The target was a DUF3243 domain-containing protein from Bacillales.

Target sequence: MEHTNGSAETNSKVENKLENMGSEKKDEILSSFEGFKDYLGGKVSLGKKMGLNEEQLANAAQKVGDYLAKKEEPRNREEKLLQELWKSGNEEEQHALSHLLVKLVG

Starting nanobody, numbered sequentially along the chain: EVQLVESGGGLVQAGGSLRLSCAASGFTFKDDDRYWYRQAPGKQRVVVASIDSTGVTLYSNSVKGRFTISRDNAKNTVYLQMNSLKPEDTAVYYCARSPGSSVNAEKHWGQGTQVTVSS

Predicted structure:
Amino acid sequence: MEHTNGSAETNSKVENKLENMGSEKKDEILSSFEGFKDYLGGKVSLGKKMGLNEEQLANAAQKVGDYLAKKEEPRNREEKLLQELWKSGNEEEQHALSHLLVKLVG
Amino acid sequence: EVQLVESGGGLVQAGGSLRLSCAASGFTFKDDDRYWYRQAPGKQRVVVASIDSTGVTLYSNSVKGRFTISRDNAKNTVYLQMNSLKPEDTAVYYCARSPGSSVNAEKHWGQGTQVTVSS
């Protein structure tokens, strides 16, 4: 049996799951999100040190998104969501999301 | 302990090419970020190219389209192919690495190699 302790969910409502999550689970989600922010934030910081402007930073972030969409198996629902959003968009939409990501980590 | 040794510098005419190498000795971190910096006479050391463990590259505007960073993890070596060289590319070039995926980690530095581009 692959189910871990404590899981009895039979529906997919994220709202109920988040409301019922303990502080340990929230910390786990934040740690995964913090890892992603650290990676992308590092690329943005490096680009700024190279003198790149906001548009160039978004282009660089778009390359990171392209890589992540192709290579990494998602490990949690947040990574899966981001990956699916990226795959669903055209180049213009991916670029707009890249600007949001630069602002999120900047 | 990890050591970084640059090679391939020298004197070249404008328009020419050079290929720099940065050999690491010791144990290689597969999750490291690798960089080329340069320091022109009288100027501060600045990053011009980077490549991370996933192969994602970044370049400063001054070298984009002319320089290419690459890595060969089996040889613990990073390269900088420099094409269409200009006199303003004259500098001491340093390779650097940052262990792990965090840019805030302390960098390890090579000793530098001189590149001189004559007009």
């Amino acid at each position: 049996m692959e189910h871990t302790n404590g899981s009895a969910e039979t529906n997919s409502k994220v709202e109920n799951k988040l409301e019922n999550m303990g502080s340990e689970k929230k910390d786990e989600i934040l740690s995964s999100f913090e890892g992603f922010k650290d990676y992308l934030g590092g690329k943005v910081s490096l680009g700024k040190k190279m003198g790149l402007n906001e548009e160039q930073l978004a282009n660089a972030a778009q390359k990171v998104g392209d890589y992540l969409a192709k290579k990494e198996e998602p490990r949690n629902r947040e990574e899966k969501l981001l990956q699916e959003l990226w795959k669903s968009g055209n180049e213009e939409e991916q670029h707009a999301l890249s600007h949001l990501l630069v602002k999120l980590v900047g | 302990e990890v050591q970084l040794v640059e090679s391939g510098g020298g004197l070249v005419q404008a328009g020419g090419s050079l290929r720099l190498s940065c050999a690491a000795s010791g144990f290689t971190f597969k999750d490291d970020d690798r960089y080329w910096y340069r320091q022109a006479p009288g100027k501060q050391r600045v990053v011009v190219a980077s490549i991370d463990s996933t192969g994602v590259t970044l370049y400063s505007n001054s070298v984009k389209g002319r320089f290419t960073i690459s890595r060969d993890n089996a040889k613990n070596t990073v390269y900088l192919q420099m094409n269409s060289l200009k006199p303003e590319d004259t500098a001491v070039y340093y390779c650097a690495r940052s262990p792990g995926s965090s840019v805030n980690a302390e960098k390890h530095w090579g000793q530098g190699t001189q590149v001189t581009v004559s007009s």

All structures and binding effects described here were predicted by computation, and none was measured experimentally.

## Candidate 1: positions 52, 56 and 58

The binder's CDR2 received threonine in place of Asp52, tryptophan in place of Val56 and histidine in place of Leu58. Asp52 had formed a hydrogen bond with target Tyr39 and a salt bridge with Lys43. Val56 had rested on target Tyr67, and Leu58 on target Lys43, Leu46, Met50 and Ala60.

Predicted binding was much weaker, and the starting design remained the incumbent, the best so far. No reliable pose emerged, although losing the salt bridge plausibly contributed.

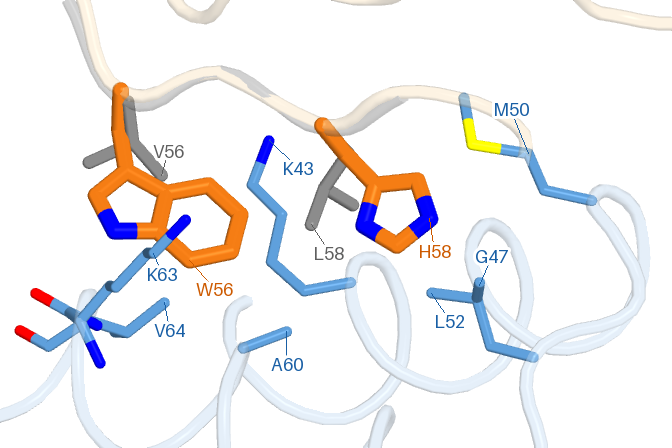
His58 and Trp56 overlaid on the earlier pose near target Lys43, Met50 and Val64, with old side chains gray, new ones orange and target residues blue. Dashes in these pictures mark polar contacts in a single prediction; some don't hold up in repeat predictions, and the text doesn't count them.

## Candidate 2: positions 56 and 59

This candidate carried arginine in place of Val56, the neighbor of target Tyr67, and valine in place of Tyr59, which had grazed target Met50 and Leu52. The pair was disfavored by the calculation, and the complex was too uncertain to show why.

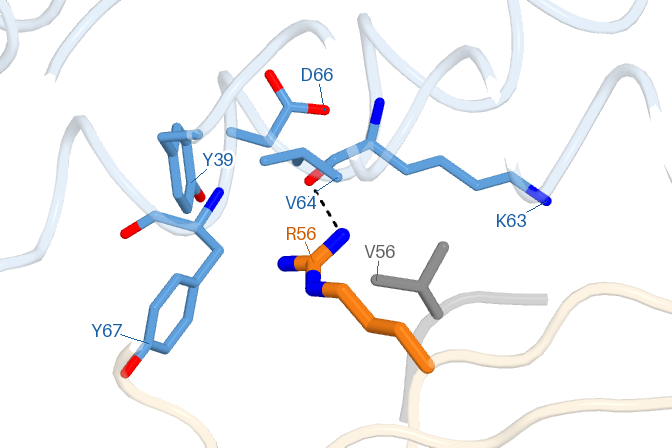
Arginine in place of Val56, with target Lys63, Val64 and Tyr67.

## Candidate 3: position 53

Alanine in place of Ser53 removed a hydroxyl from a residue without lasting target contacts. Predicted affinity was essentially unchanged, and the incumbent stayed. The pose shifted, but alanine found no steady partner either.

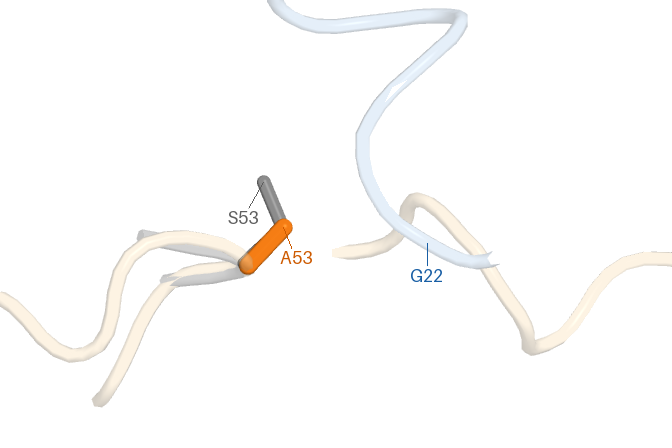
Alanine in place of Ser53 near target Gly22, with the old binder overlaid on the new pose.

## Candidate 4: positions 33, 50 and 52

The mutations were glutamine in place of both Asp33 and Asp52, and tryptophan in place of Ser50. Asp52 had bonded to target Tyr39 and Lys43, whereas Asp33 had only brushed target Lys43, and Ser50 target Leu46 and Met50. The combination was computed to be unfavorable. Without a dependable pose, lost charge pairing and crowding both remained possible causes.

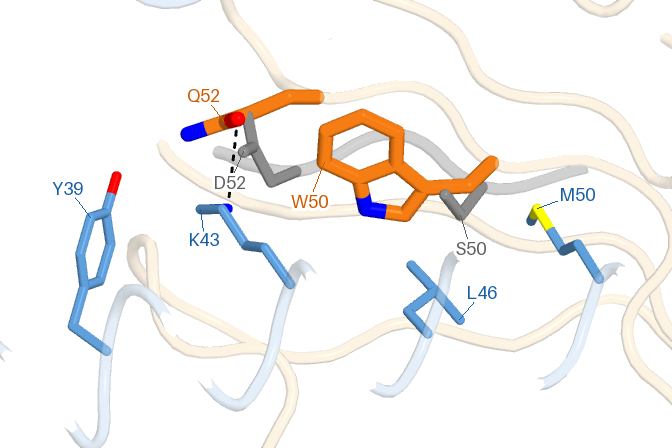
The new Gln52 and Trp50, with target Tyr39, Lys43, Leu46 and Met50.

## Candidate 5: positions 52, 59 and 103

Serine in place of Asp52, the partner of target Tyr39 and Lys43, came with phenylalanine in place of Tyr59 and isoleucine in place of Val103, both marginal contacts. Predicted affinity was much lower, and the pose was unresolved. Every candidate lacking Asp52 had lost ground, suggesting that its carboxylate mattered, though none changed it alone.

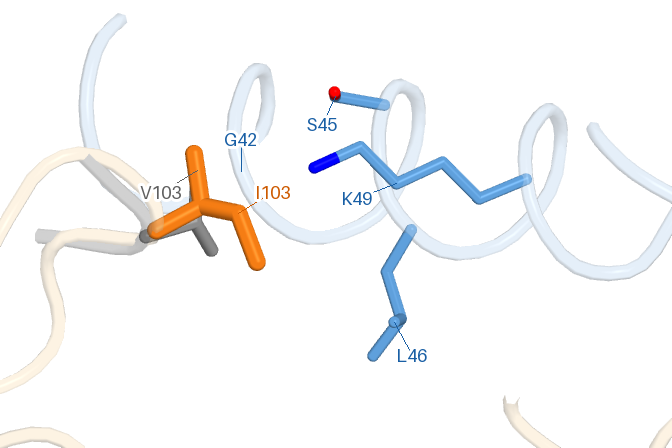
Isoleucine in place of Val103, overlaid on the earlier pose near target Gly42, Ser45 and Leu46.

## Candidate 6: position 54

The binder received phenylalanine in place of Thr54, which had leaned on target Tyr67. Predicted binding was much stronger, and this candidate became the incumbent.

The ring lay among target Lys26, Ile29, Leu30, Tyr39, Tyr67, Leu68 and Glu72, apparently filling a largely hydrophobic pocket too deep for threonine. Binder Asp31 also gained contact with target Lys25, and binder Val56 with target Val64.

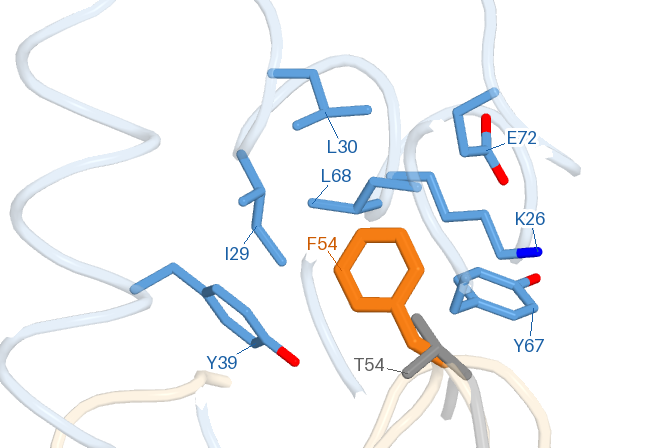
Phenylalanine in place of Thr54 among target Ile29, Leu30, Tyr39, Tyr67 and Leu68, with the old binder overlaid on the new pose.

## Candidate 7: positions 31 and 53

Asparagine in place of Asp31 accompanied alanine in place of Ser53. The aspartate had lain against target Lys25, while the serine had skimmed target Lys25 and Lys26. The pair was favored by the calculation and carried forward.

Ala53 now pressed against target Lys25 as Asn31 withdrew. Binder Asp52 lost its packing against target Lys43, as did binder Val103 against target Leu46. Alanine's methyl group may have suited the lysine's hydrocarbon stem, but neither mutation was isolated in this background.

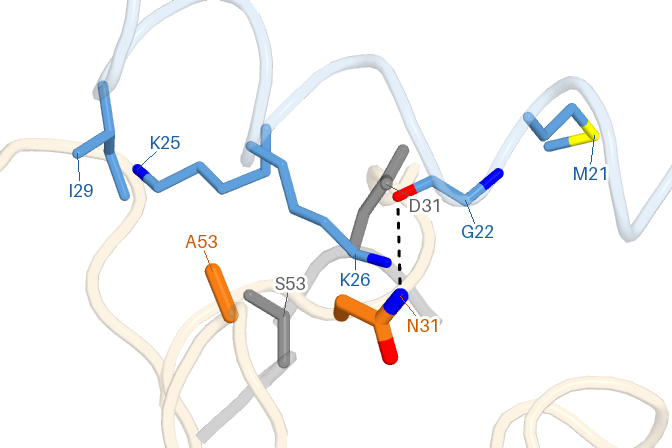
The new Asn31 and Ala53, with target Gly22, Lys25 and Lys26.

## Candidate 8: positions 101 and 103

CDR3 received arginine in place of Ser101 and isoleucine in place of Val103, which had lightly touched target Asp38 and Ser45, respectively. Predicted binding was similar, and neither was kept. Arginine reached target Glu28 and isoleucine target Tyr39, so added contact brought no evident benefit.

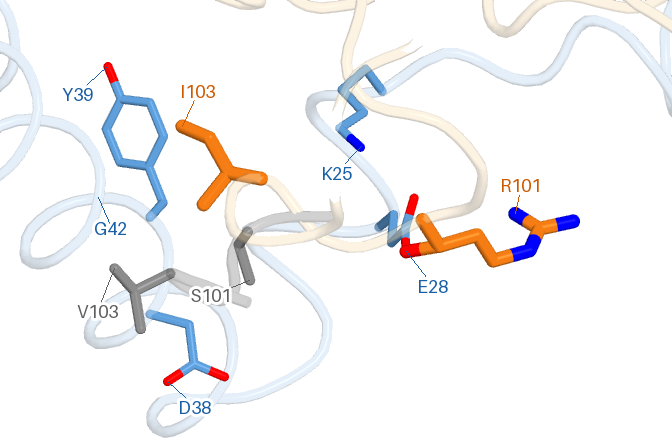
The new Arg101 and Ile103 near target Glu28 and Tyr39, with the old binder overlaid on the new pose.

## Candidate 9: positions 30, 56 and 98

This candidate combined alanine in place of Lys30, isoleucine in place of Val56 and threonine in place of Ser98. The valine had sat on target Val64 and Tyr67, and the others had grazed target Lys25. Predicted affinity was higher, and all three mutations entered the incumbent.

Ile56 extended its contacts to target Lys63, Ala30 met target Met21, and binder Asn31 settled on target Gly22, while Thr98 had no lasting partner. Fuller nonpolar packing or removal of a positive charge near target Lys25 could have helped.

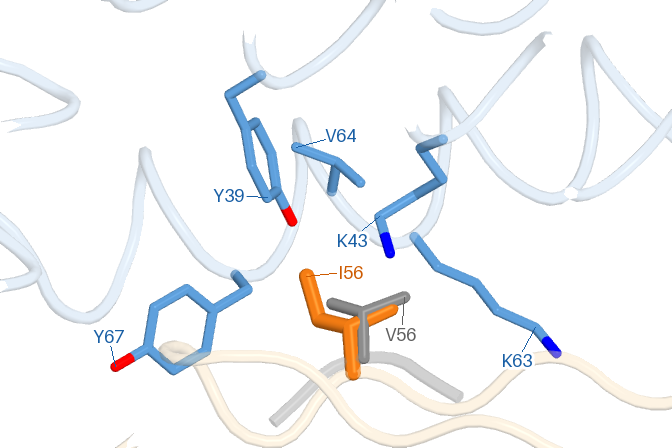
Isoleucine in place of Val56, with target Lys63, Val64 and Tyr67.

## Candidate 10: position 35

Asparagine in place of Tyr35 removed a ring that had rested on target Leu46. The mutation was computed to be roughly neutral and was not retained. Asparagine scarcely reached that leucine, binder Leu58 lost contact with it, and binder Ser101 lost a hydrogen bond to target Glu28. These losses left the tolerance unexplained.

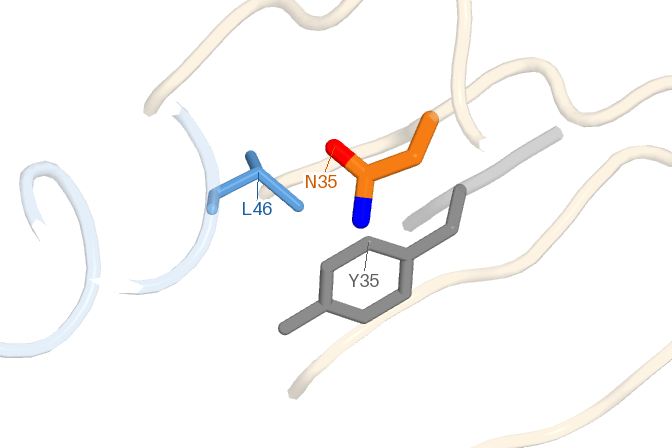
Asparagine in place of Tyr35, beside target Leu46.

## Candidate 11: position 56

Tryptophan in place of Ile56 enlarged the side chain lying on target Lys63, Val64 and Tyr67. Predicted binding was much weaker. The indole kept target Val64 but otherwise turned toward Tyr39, Leu40, Lys43, Ala60 and Ala61, probably because it could not fit where isoleucine had. A new salt bridge from binder Asp33 to target Lys25 did not compensate.

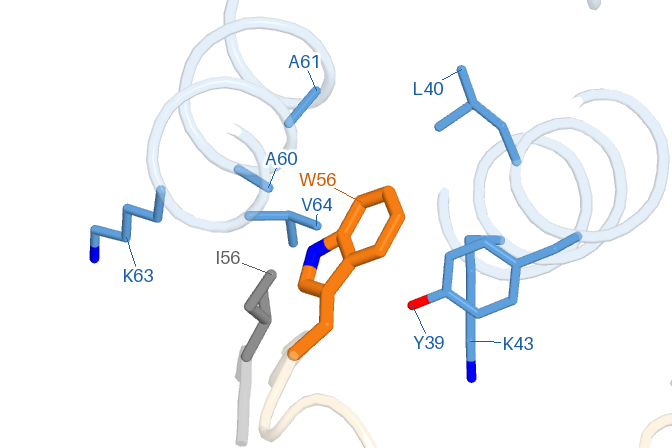
Tryptophan in place of Ile56, with target Tyr39, Lys43, Ala60 and Val64.

## Candidate 12: position 56

Tyrosine in place of Ile56 brought a different ring to target Lys63, Val64 and Tyr67. It was strongly disfavored by the calculation. In a shifted pose, it touched target Lys43, Ala60 and Val64 and hydrogen-bonded to the Ala60 backbone. Like tryptophan, it left target Tyr67, suggesting that a compact aliphatic residue fitted better.

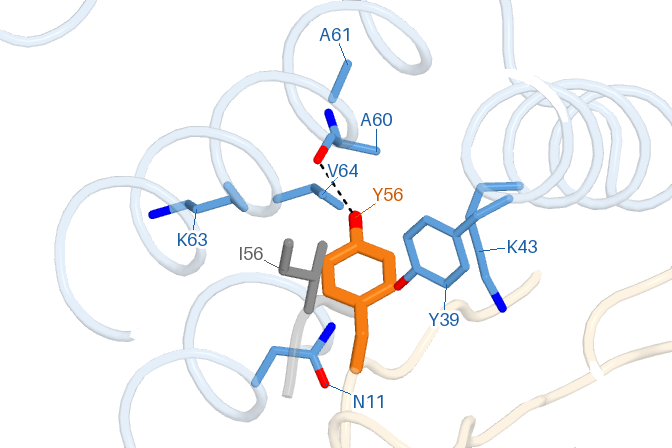
Tyrosine in place of Ile56, with target Lys43, Ala60 and Val64.

## Candidate 13: position 54

Leucine in place of Phe54 changed the occupant of the pocket around target Ile29, Tyr39 and Tyr67. Predicted affinity was lower. Leucine no longer reached target Leu30, Leu68 or Glu72, and binder Gly100 and Ser101 lost their hydrogen bonds to the target. Hydrophobicity apparently did not suffice without the ring's reach.

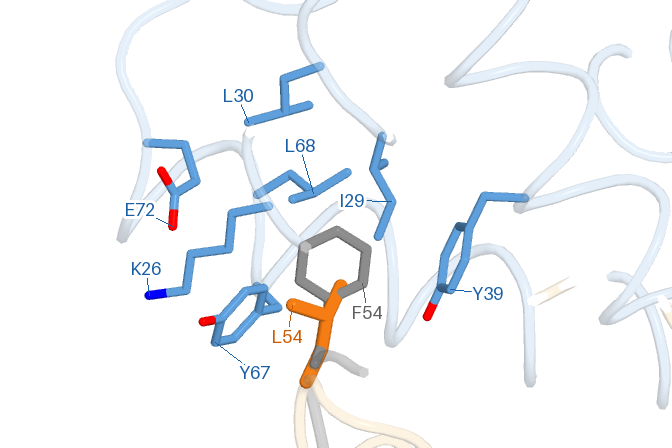
Leucine in place of Phe54, with target Ile29, Leu30, Tyr67 and Leu68.

## Candidate 14: positions 29, 56 and 100

The binder carried valine in place of Phe29, tryptophan in place of Ile56 and glutamine in place of Gly100. Phe29 had brushed target Leu18, Ile56 had covered target Lys63, Val64 and Tyr67, and the Gly100 backbone had hydrogen-bonded to target Lys25.

The set was computed to be highly unfavorable. Val29 only grazed target Met21, Trp56 again missed target Tyr67, and the backbone bond disappeared. Given its effect alone, tryptophan probably explained much of the loss.

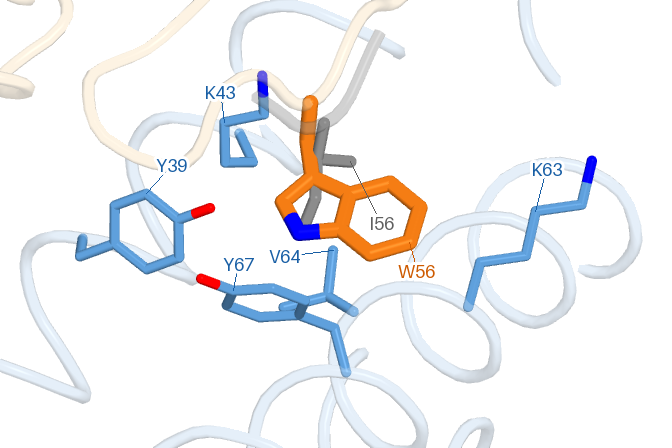
Tryptophan in place of Ile56, with target Lys63, Val64 and Tyr67.

## Candidate 15: position 32

Glutamine in place of Asp32 neutralized a residue in glancing contact with target Lys25. Predicted binding hardly changed, and the incumbent stood. Glutamine made no persistent contact, consistent with a peripheral position.

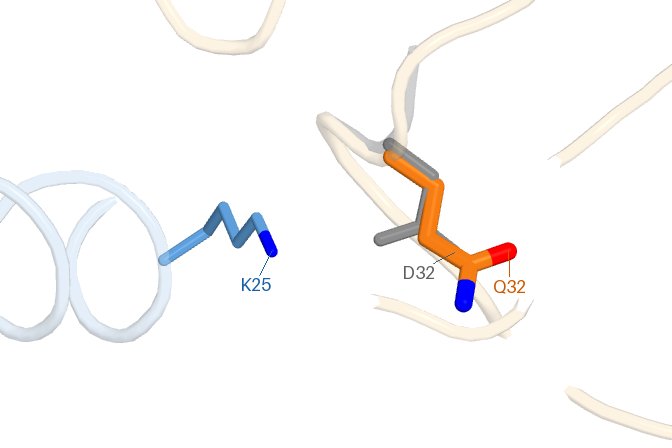
Glutamine in place of Asp32, near target Lys25.

## Candidate 16: positions 29 and 54

Tryptophan in place of Phe29, which had skimmed target Leu18, was paired with leucine in place of Phe54, the pocket residue. Predicted binding was weaker. Trp29 found no stable partner, and Leu54 again fell short of target Leu30, Leu68 and Glu72, making an underfilled pocket the likely cause.

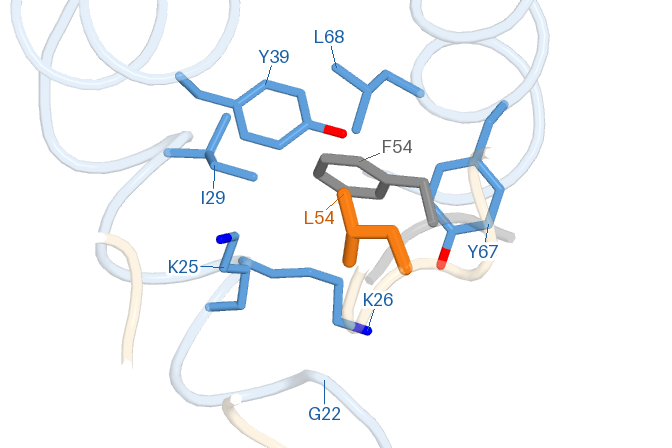
Leucine in place of Phe54, with target Lys26, Ile29, Tyr39 and Tyr67.

## Candidate 17: position 53

Tryptophan in place of Ala53 enlarged a residue nestled against target Lys25. The mutation was disfavored by the calculation. The indole added contacts with target Ile29 and Tyr39, but binder Ser101 lost its bond to target Glu28. The ring may have crowded the rim of the pocket holding binder Phe54.

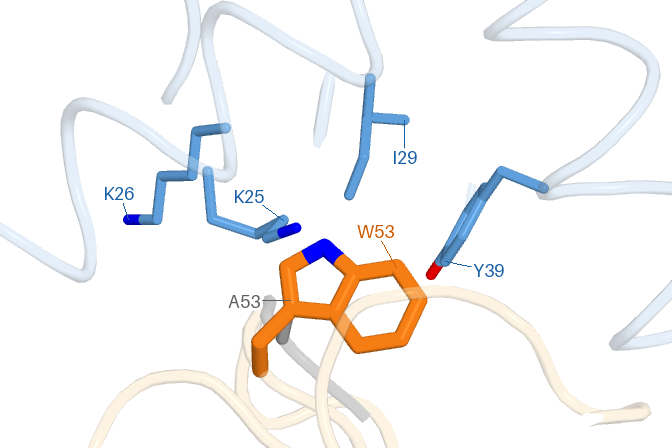
Tryptophan in place of Ala53, with target Lys25, Ile29 and Tyr39.

## The preferred design

Candidate 9 was the best overall, with much stronger predicted binding than the starting nanobody. It carried Ala30, Asn31, Ala53, Phe54, Ile56 and Thr98.

Final sequence: EVQLVESGGGLVQAGGSLRLSCAASGFTFANDDRYWYRQAPGKQRVVVASIDAFGITLYSNSVKGRFTISRDNAKNTVYLQMNSLKPEDTAVYYCARTPGSSVNAEKHWGQGTQVTVSS

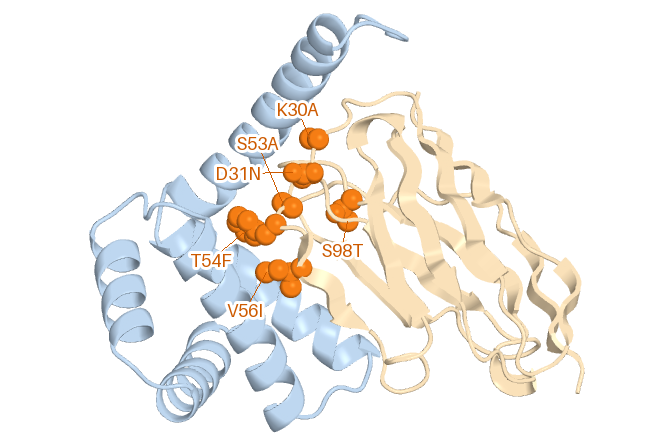
The final complex, with the target pale blue, the binder pale orange and side chains differing from the start as orange spheres.

The predictions favored an interface centered on the binder's CDR2. Phenylalanine at position 54 filled the target's hydrophobic pocket better than threonine or leucine. Position 56 suited a branched aliphatic residue against target Val64 and Tyr67, and position 53 a small one beside target Lys25. Aspartate at 52, bonded to target Tyr39 and Lys43, appeared worth keeping, although that evidence came only from combined mutations.

Around this core, binder Val47 and Leu58 covered target Leu46 and Met50, and binder Thr28 and Ala30 met target Met21. Binder Asn61, Gly100 and Ser101 hydrogen-bonded to target Gln56, Lys25 and Glu28, respectively. The calculations argued against large aromatic residues at 53 or 56, even when they touched more of the target, and against shrinking the side chain at 54.